Student: The target is a DUF3630 domain-containing protein from Colwellia: MLSKQHTINLISTIDNQITITFNTEWFQEDISTLSQLILSKIFHHQLKEKIIGADRENLRFTWQASEFLLNFDYYSQSCWVNAHDEVSQMTIPALHELLTASSSQ

The starting nanobody is: QVQLVESGGGLVQPGGSLRLSCAASGFTEEIESYYWVRQAPGKGPEWLSHMLLRIGYIKYTDSVKGRFTISRDNAKNTLYLQMNSLKPDDTAVYYCVAATSPPEIKRYWGQGTQVTVSS

The two are predicted to dock like this:
């Protein structure tokens, strides 16, 4: 069986949150694949926790001594990253640049 | 013993310049980021700038952008804050903060150095 391939459509920052959209509609069972698609771009991240709720999944991870949540809301078809604490908000622009960059040395 | 030691504070007239130093020692884990933070009397901390060492990213808050410059001497493990065009509103205790990640994020603070901008 061929699985549907998801790709990232748009990455934008609104109110210091990174909003991510995908090319195709996704379902709750796709979240593990979608999270891997995103997190694989974040070199040297460390996944700390995964919380699965009724309508949402939250993945807490660290990167560059900052702490973030990668969030999925199935009902609204939304995906976003926010800082877990106020200090980590300072690192959001750098994370956005990483997610949109083609390469870095 | 992990230590961050700030120095270079003092009294300066408006429009003047100061260079703060922060010497880091005793770290057994890799430092991933540095911050400069200031706290004026009766106010909460203001996070002025940060440097992400692994990727070389630097950011400043708007109140100091263009006037303050963060830099680092890799050989001496020393962080600097060059402060130009100082204003009375810059009067505060200035702290260096270093952060490490594995296995948990830890943020270490120096003792602070007083900067006073006054005629």
């Amino acid at each position: 069986m061929l699985s549907k391939q998801h790709t990232i459509n748009l990455i934008s920052t609104i109110d210091n949150q990174i909003t991510i959209t995908f090319n195709t509609e996704w379902f709750q069972e796709d979240i593990s694949t979608l999270s891997q698609l995103i997190l694989s771009k974040i070199f040297h991240h460390q996944l700390k926790e995964k919380i699965i709720g009724a309508d949402r999944e939250n993945l807490r991870f660290t990167w560059q001594a900052s702490e973030f949540l990668l969030n999925f809301d199935y009902y609204s078809q939304s995906c976003w990253v926010n800082a877990h604490d106020e200090v980590s908000q300072m690192t959001i622009p750098a994370l956005h640049e990483l997610l949109t960059a083609s390469s870095s040395q | 013993q992990v230590q961050l030691v700030e120095s270079g504070g003092g009294l300066v007239q408006p429009g003047g310049s100061l260079r703060l130093s922060c010497a880091a020692s005793g770290f057994t884990e890799e430092i991933e980021s540095y911050y400069w933070v200031r706290q004026a009397p009766g106010k909460g901390p203001e996070w002025l700038s940060h440097m992400l060492l692994r990727i070389g990213y630097i950011k400043y808050t708007d109140s100091v952008k263009g006037r303050f410059t963060i830099s680092r001497d890799n050989a001496k493990n020393t962080l600097y804050l060059q402060m130009n065009s100082l204003k009375p509103d810059d009067t505060a205790v200035y702290y260096c903060v270093a952060a490490t990640s594995p296995p948990e994020i830890k943020r270490y603070w120096g003792q602070g150095t007083q900067v006073t901008v006054s005629s």

All structures and binding effects here are predictions, so experiments might show otherwise. What does Leu52Lys do to the binder?

Tutor: It is predicted to be deleterious, so the parent sequence stays. Leu52 in CDR2 rests against target Gln64, while the lysine mutant cannot be placed reliably. A charge may be costly in this sheltered spot.

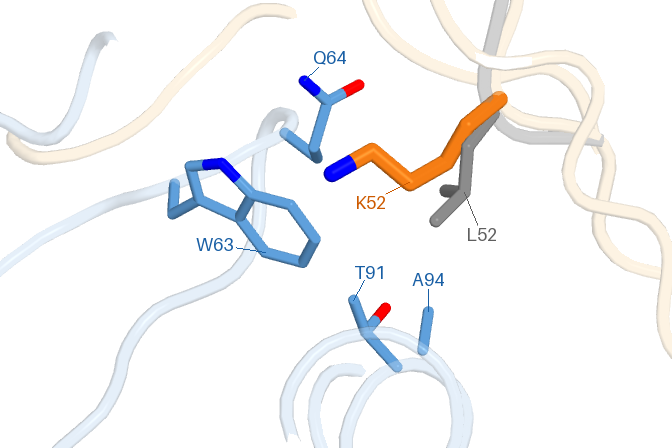
Leu52Lys overlaid on the parent pose near target Trp63, Gln64, Thr91 and Ala94, with the old side chain gray, the new one orange and target residues blue. Here and below, any dashes link polar atoms that lie close in one sampled model; the text counts only contacts that most of the models share.

Student: What about Arg54Tyr?

Tutor: It is predicted to be neutral and is not kept. Either side chain at this CDR2 position lies against target His44 and Gln64, suggesting that the positive charge is dispensable.

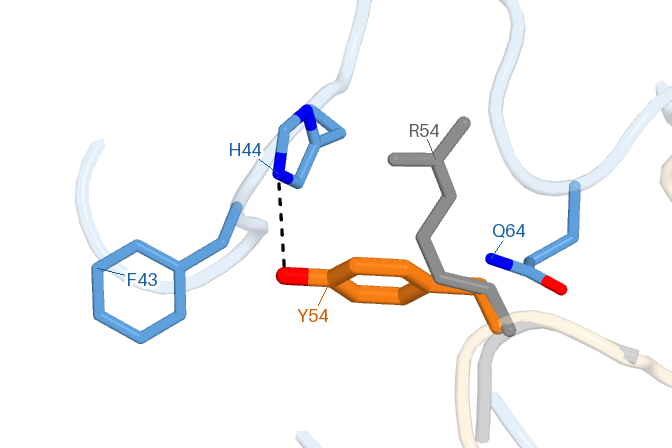
Arg54Tyr beside target Phe43, His44 and Gln64.

Student: And Leu52Tyr?

Tutor: This mutant is a far poorer predicted binder, so leucine stays. Its contact with target Gln64 gives way to an uncertain binding mode. The ring is probably too bulky for the space.

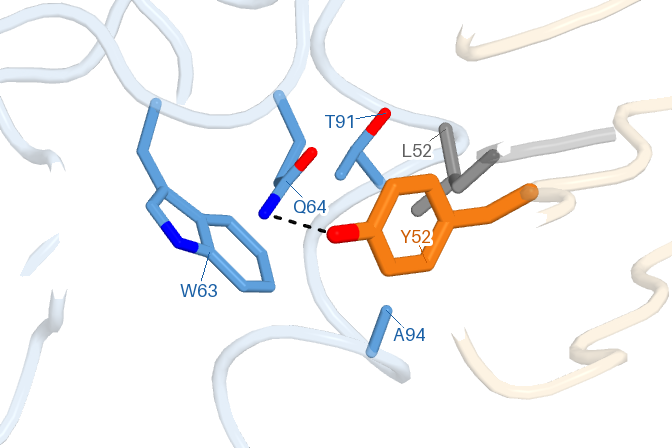
Leu52Tyr with target Trp63, Gln64, Thr91 and Ala94.

Student: How does Tyr57His + Ser101Val + Arg107Tyr fare?

Tutor: Predicted binding is much weaker, and the set is dropped. In the parent sequence, CDR2's Tyr57 touches target Ala94. In CDR3, Ser101 hydrogen-bonds to the backbone of target Ala65, while Arg107 forms a salt bridge with target Asp85 and leans on target Val87. The mutant has no dependable pose, and no single substitution can be blamed.

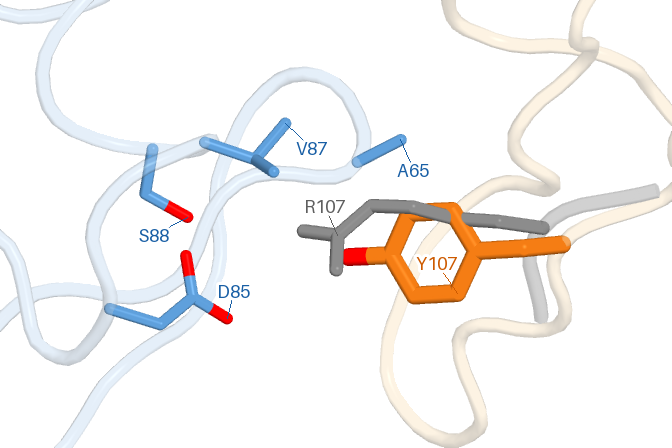
Arg107Tyr overlaid on the parent pose near target Ala65, Asp85, Val87 and Ser88.

Student: What happens with Ile55Phe?

Tutor: It gives a better predicted binder and becomes the parent sequence. Isoleucine at this CDR2 position touches only target Trp63, whereas phenylalanine also reaches target Gln64, Ala94 and Leu98. The larger ring seems to cover this mostly nonpolar patch more fully. Binder Glu32 also gains contact with target Gln64, and binder Tyr57 with target Glu97.

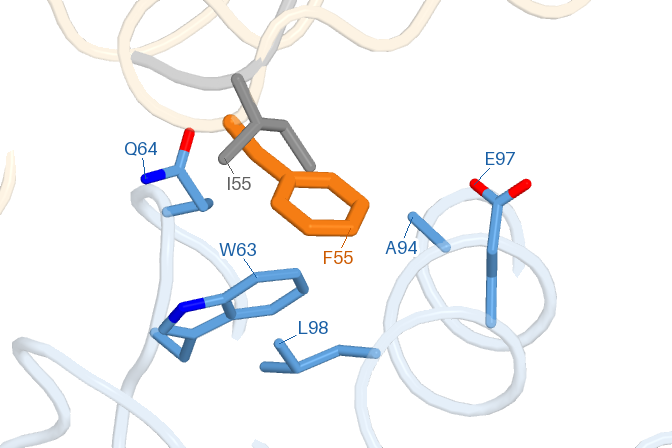
Ile55Phe among target Trp63, Gln64, Ala94, Glu97 and Leu98.

Student: And Arg54Thr + Tyr57Val + Ile105Tyr?

Tutor: This is expected to be a much weaker binder and is set aside. Beforehand, Arg54 touches target His44, Tyr57 meets target Pro93, Ala94 and Glu97, and CDR3's Ile105 lies across target Thr62, Ala65, Ser66 and Glu67. Afterwards, no convincing complex emerges. Crowding at 105 or lost packing at 57 could be responsible, but their effects are not separated.

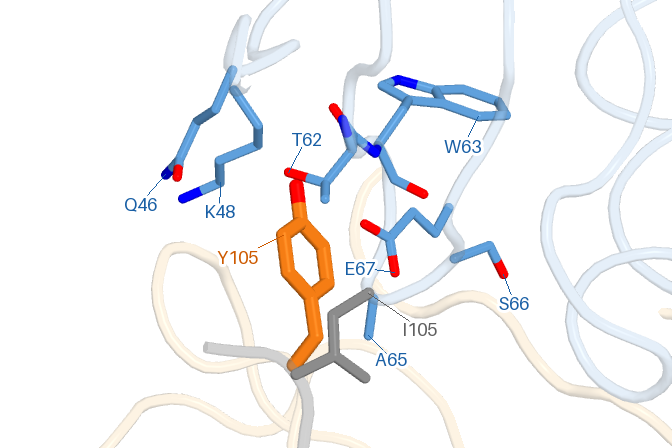
Ile105Tyr overlaid on the parent pose near target Thr62, Ala65, Ser66 and Glu67.

Student: What does Ala99Tyr do?

Tutor: It is predicted to be strongly deleterious, so alanine remains. This CDR3 residue only grazes target Ala65, and with tyrosine the binder's placement becomes unreliable. A residue that makes little contact may still have no room to grow.

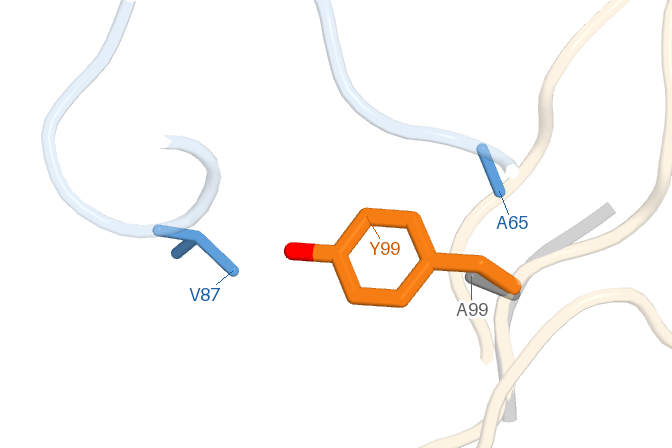
Ala99Tyr overlaid on the parent pose near target Ala65 and Val87.

Student: How about Glu29Phe?

Tutor: Predicted binding is essentially unchanged, and the parent sequence stands. Neither residue at this CDR1 position makes lasting contact with the target, which probably explains the indifference.

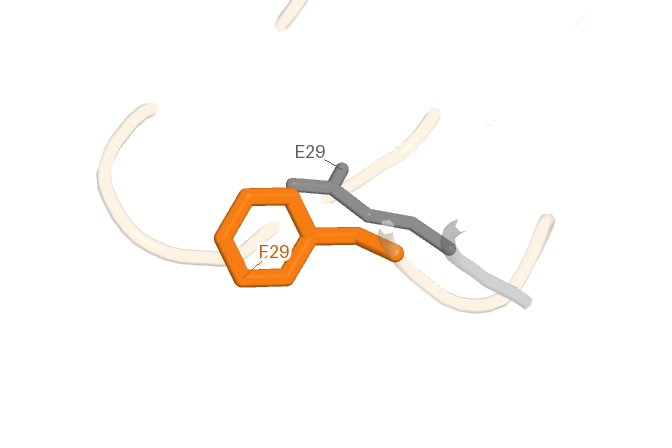
Glu29Phe, with no target residue near enough to draw.

Student: And Arg54Ser?

Tutor: It is predicted to be neutral and is not adopted. Packing against target His44 is exchanged for a hydrogen bond to target Gln64, apparently an even trade.

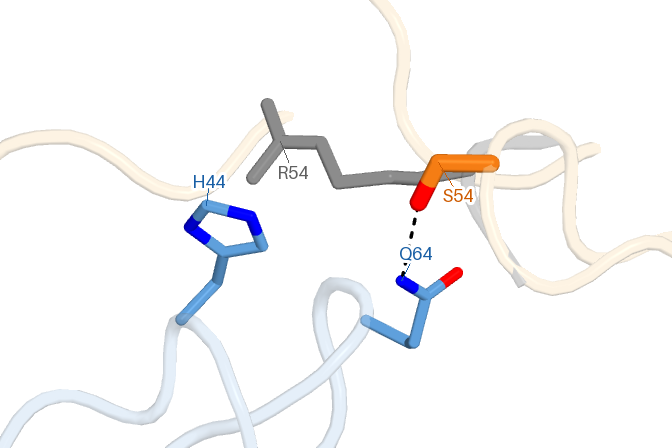
Arg54Ser beside target His44 and Gln64.

Student: What comes of Glu29Phe + Arg54Leu + Ile105Val?

Tutor: Predicted binding is stronger, and all three enter the parent sequence. Phe29 still has no stable contact. Leu54 keeps the packing on target His44 and adds a hydrogen bond from its backbone to target Gln64. The smaller Val105 holds target Thr62, Ala65 and Glu67 but releases Ser66.

Elsewhere in the binder, Glu32 gains packing on target Ala65, Ser33 bonds to the backbone of target Gln64, Ser101 switches its hydrogen bond from target Ala65 to Gln46, and Tyr57 leaves target Pro93. The loops seem to settle differently. Glu29Phe is neutral alone, which points toward the other substitutions, but neither is isolated.

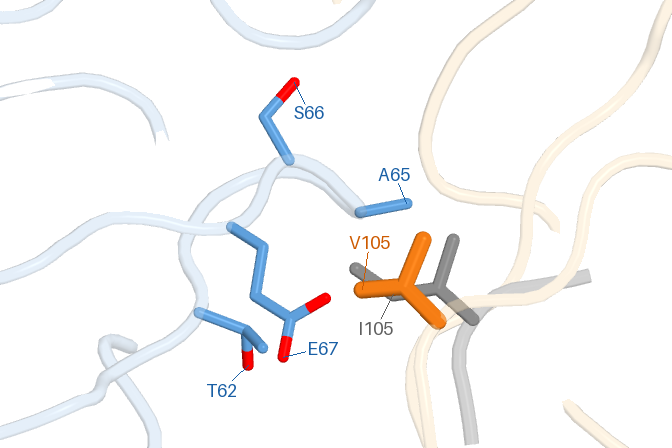
Ile105Val with target Thr62, Ala65, Ser66 and Glu67.

Student: What about Glu32Tyr + Tyr57Arg + Arg107Pro?

Tutor: It is a much poorer predicted binder and is discarded. The binder sits differently on the target. In CDR1, residue 32 leaves target Gln64 and Ala65 for Ile14. Residue 57 leaves target Ala94 for a salt bridge with target Glu25 and a hydrogen bond to the backbone of target Tyr75. Pro107 retains none of arginine's contacts with target Asp85, Val87 and Ser88. The new interactions apparently cannot make up for those lost.

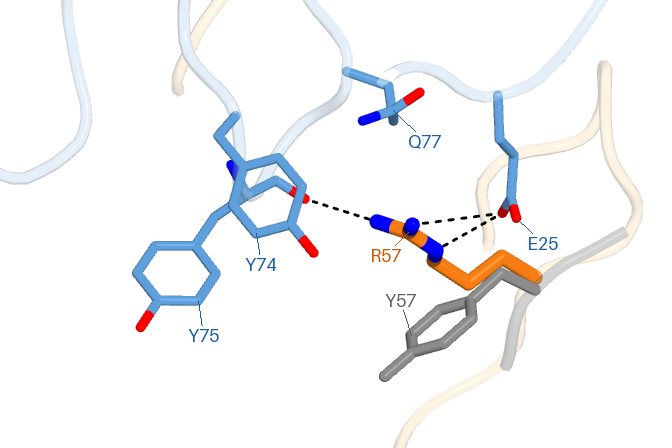
Tyr57Arg near target Glu25, Tyr74, Tyr75 and Gln77, with the old binder overlaid on the new pose.

Student: How does Leu52Val fare?

Tutor: Predicted binding is far weaker, so leucine is retained. Leu52 now touches target Trp63, Gln64 and Thr91, but valine reaches only Gln64. Despite some new packing elsewhere, binder Phe55 loses target Trp63, and the hydrogen bonds from binder Leu54 to target Gln64 and binder Ser101 to target Gln46 disappear. Taken with lysine and tyrosine, this suggests the site needs leucine's length and shape as well as its nonpolar character.

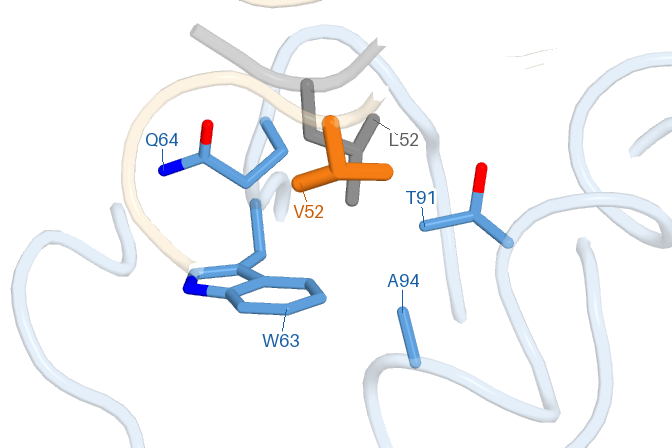
Leu52Val with target Trp63, Gln64, Thr91 and Ala94.

Student: And Tyr35Asn?

Tutor: It is predicted to be highly deleterious and is rejected. Tyr35 in CDR1 covers target Val87 and Met90, whereas asparagine merely brushes Met90. Binder His50 trades packing for a hydrogen bond with target Thr91, and binder Ser33 and Ser101 lose hydrogen bonds. A small polar side chain likely leaves this greasy patch poorly covered.

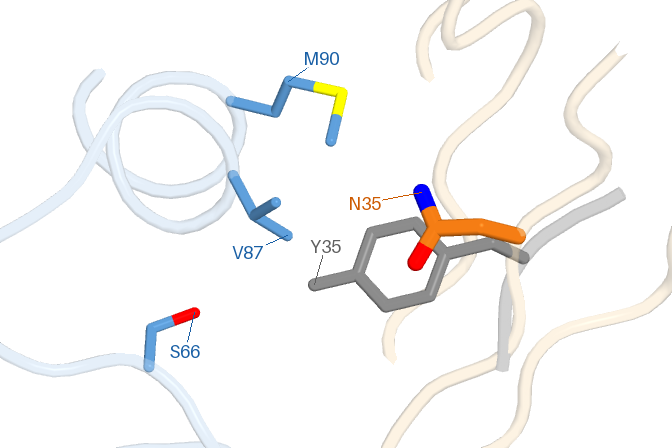
Tyr35Asn beside target Ser66, Val87 and Met90.

Student: What happens with Tyr35Trp + Leu54Phe + Arg107Gln?

Tutor: This is expected to be a far weaker binder, so the parent sequence holds. The original residues engage target Val87 and Met90, His44 and Gln64, and Asp85, respectively, while the mutant yields no trustworthy arrangement. Glutamine cannot form the salt bridge and the larger rings may crowd the interface, but each one's share is unknown.

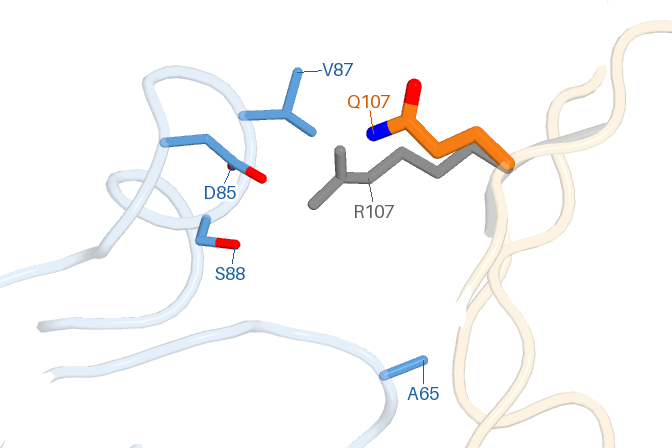
Arg107Gln overlaid on the parent pose near target Ala65, Asp85, Val87 and Ser88.

Student: What does Val105Leu do?

Tutor: It gives a poorer predicted binder, and valine stays. Leucine keeps target Ala65 and Glu67 but loses Thr62. Binder Ser33 and Leu54 also lose their hydrogen bonds to target Gln64, as does binder Ser101 to target Gln46. Branching next to the backbone, which valine and isoleucine share, may suit this surface better.

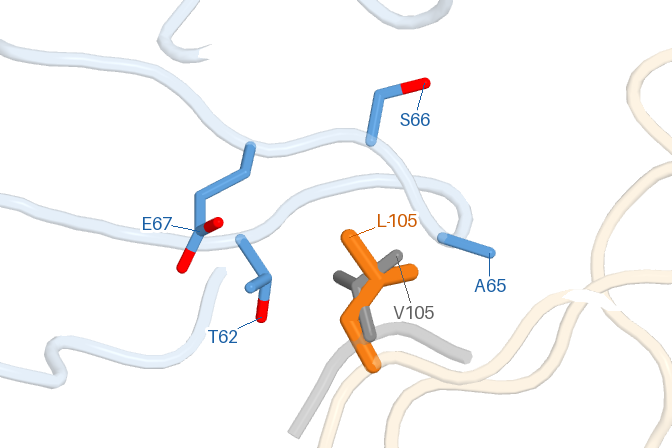
Val105Leu with target Thr62, Ala65, Ser66 and Glu67.

Student: How about Pro102Tyr?

Tutor: It is predicted to be beneficial and joins the parent sequence. Both residues at this CDR3 position only skim target Gln46, so their own contacts do not explain the gain. Binder Phe55 picks up target Glu97, and the backbone of binder Ser101 bonds to target Lys48. Perhaps removing proline lets the loop adjust.

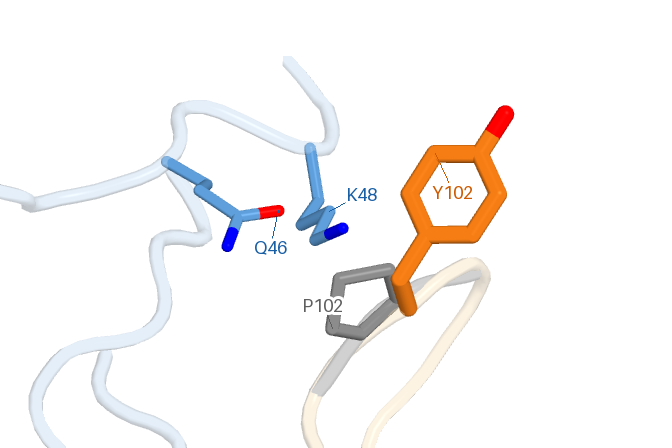
Pro102Tyr near target Gln46 and Lys48.

Student: And Glu32Tyr by itself?

Tutor: Predicted binding is weaker, so glutamate is kept. Tyrosine still lies against target Gln64 and Ala65 but lacks the hydrogen bond to the Ala65 backbone. Bonds from the backbone of binder Phe55 to target Gln64 and from binder Ser101 to target Gln46 also vanish. Packing alone seems unable to replace that polar anchor.

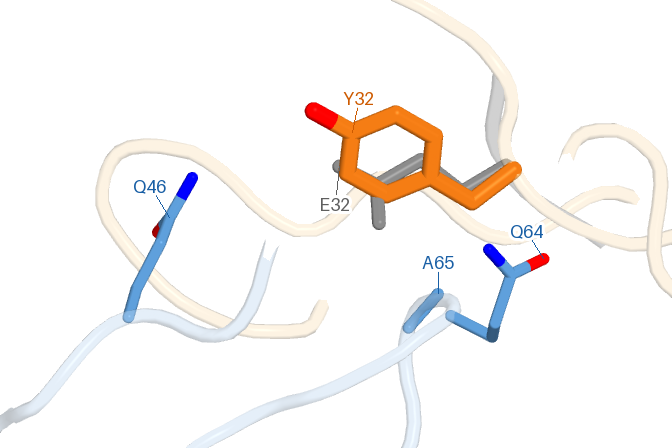
Glu32Tyr beside target Gln46, Gln64 and Ala65.

Student: What about Arg107Glu?

Tutor: This is expected to be a much weaker binder, and arginine stays. Arg107 pairs with target Asp85, touches target Val87 and hydrogen-bonds to target Ser88, while the mutant finds no well-defined position. Reversing the charge probably turns attraction to Asp85 into repulsion.

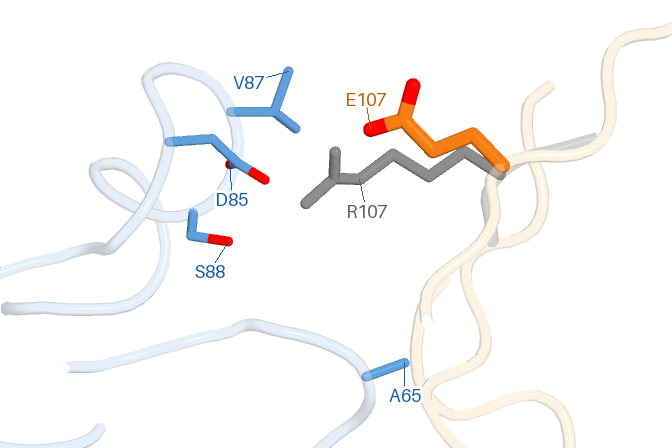
Arg107Glu overlaid on the parent pose near target Ala65, Asp85, Val87 and Ser88.

Student: Which design is best overall?

Tutor: The one carrying Glu29Phe + Arg54Leu + Ile55Phe + Pro102Tyr + Ile105Val. It is a far better predicted binder than the starting nanobody, with a confidently modelled interface: QVQLVESGGGLVQPGGSLRLSCAASGFTFEIESYYWVRQAPGKGPEWLSHMLLLFGYIKYTDSVKGRFTISRDNAKNTLYLQMNSLKPDDTAVYYCVAATSYPEVKRYWGQGTQVTVSS

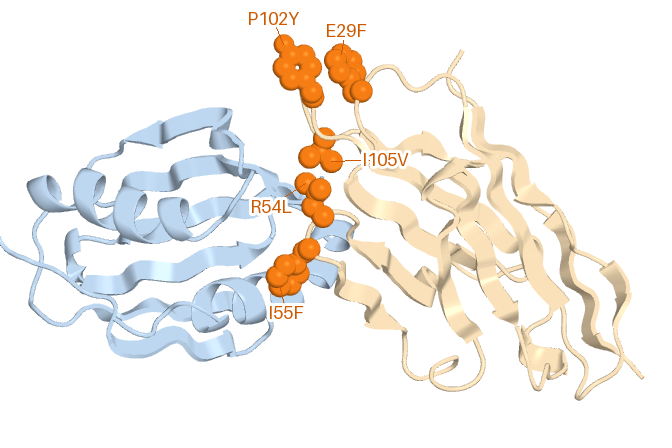
The final complex, with the target pale blue, the binder pale orange and side chains that differ from the start as orange spheres.

Student: So what does this target want from a binder?

Tutor: The predictions favor well-fitted nonpolar packing: an aromatic Phe55 against target Phe43, Trp63, Ala94 and Leu98, Leu52 against target Trp63, Gln64 and Thr91, and a compact Val105 on target Thr62 and Ala65. The rings of binder Tyr35 and framework Trp47 cover target Val87 and Met90.

They also favor polar anchors: a positive Arg107 opposite target Asp85, Glu32 bonded to the backbone of target Ala65, the CDR2 backbone bonded to target Gln64, and CDR3 bonded to target Gln46 and Lys48. Binder positions 29 and 54 appear more tolerant, and tyrosine is preferred to proline at 102.

The predictions argue against a negative charge at 107, a large ring at 99, a small polar residue at 35, tyrosine at 32, leucine at 105, and charged, bulkier or shorter replacements for Leu52.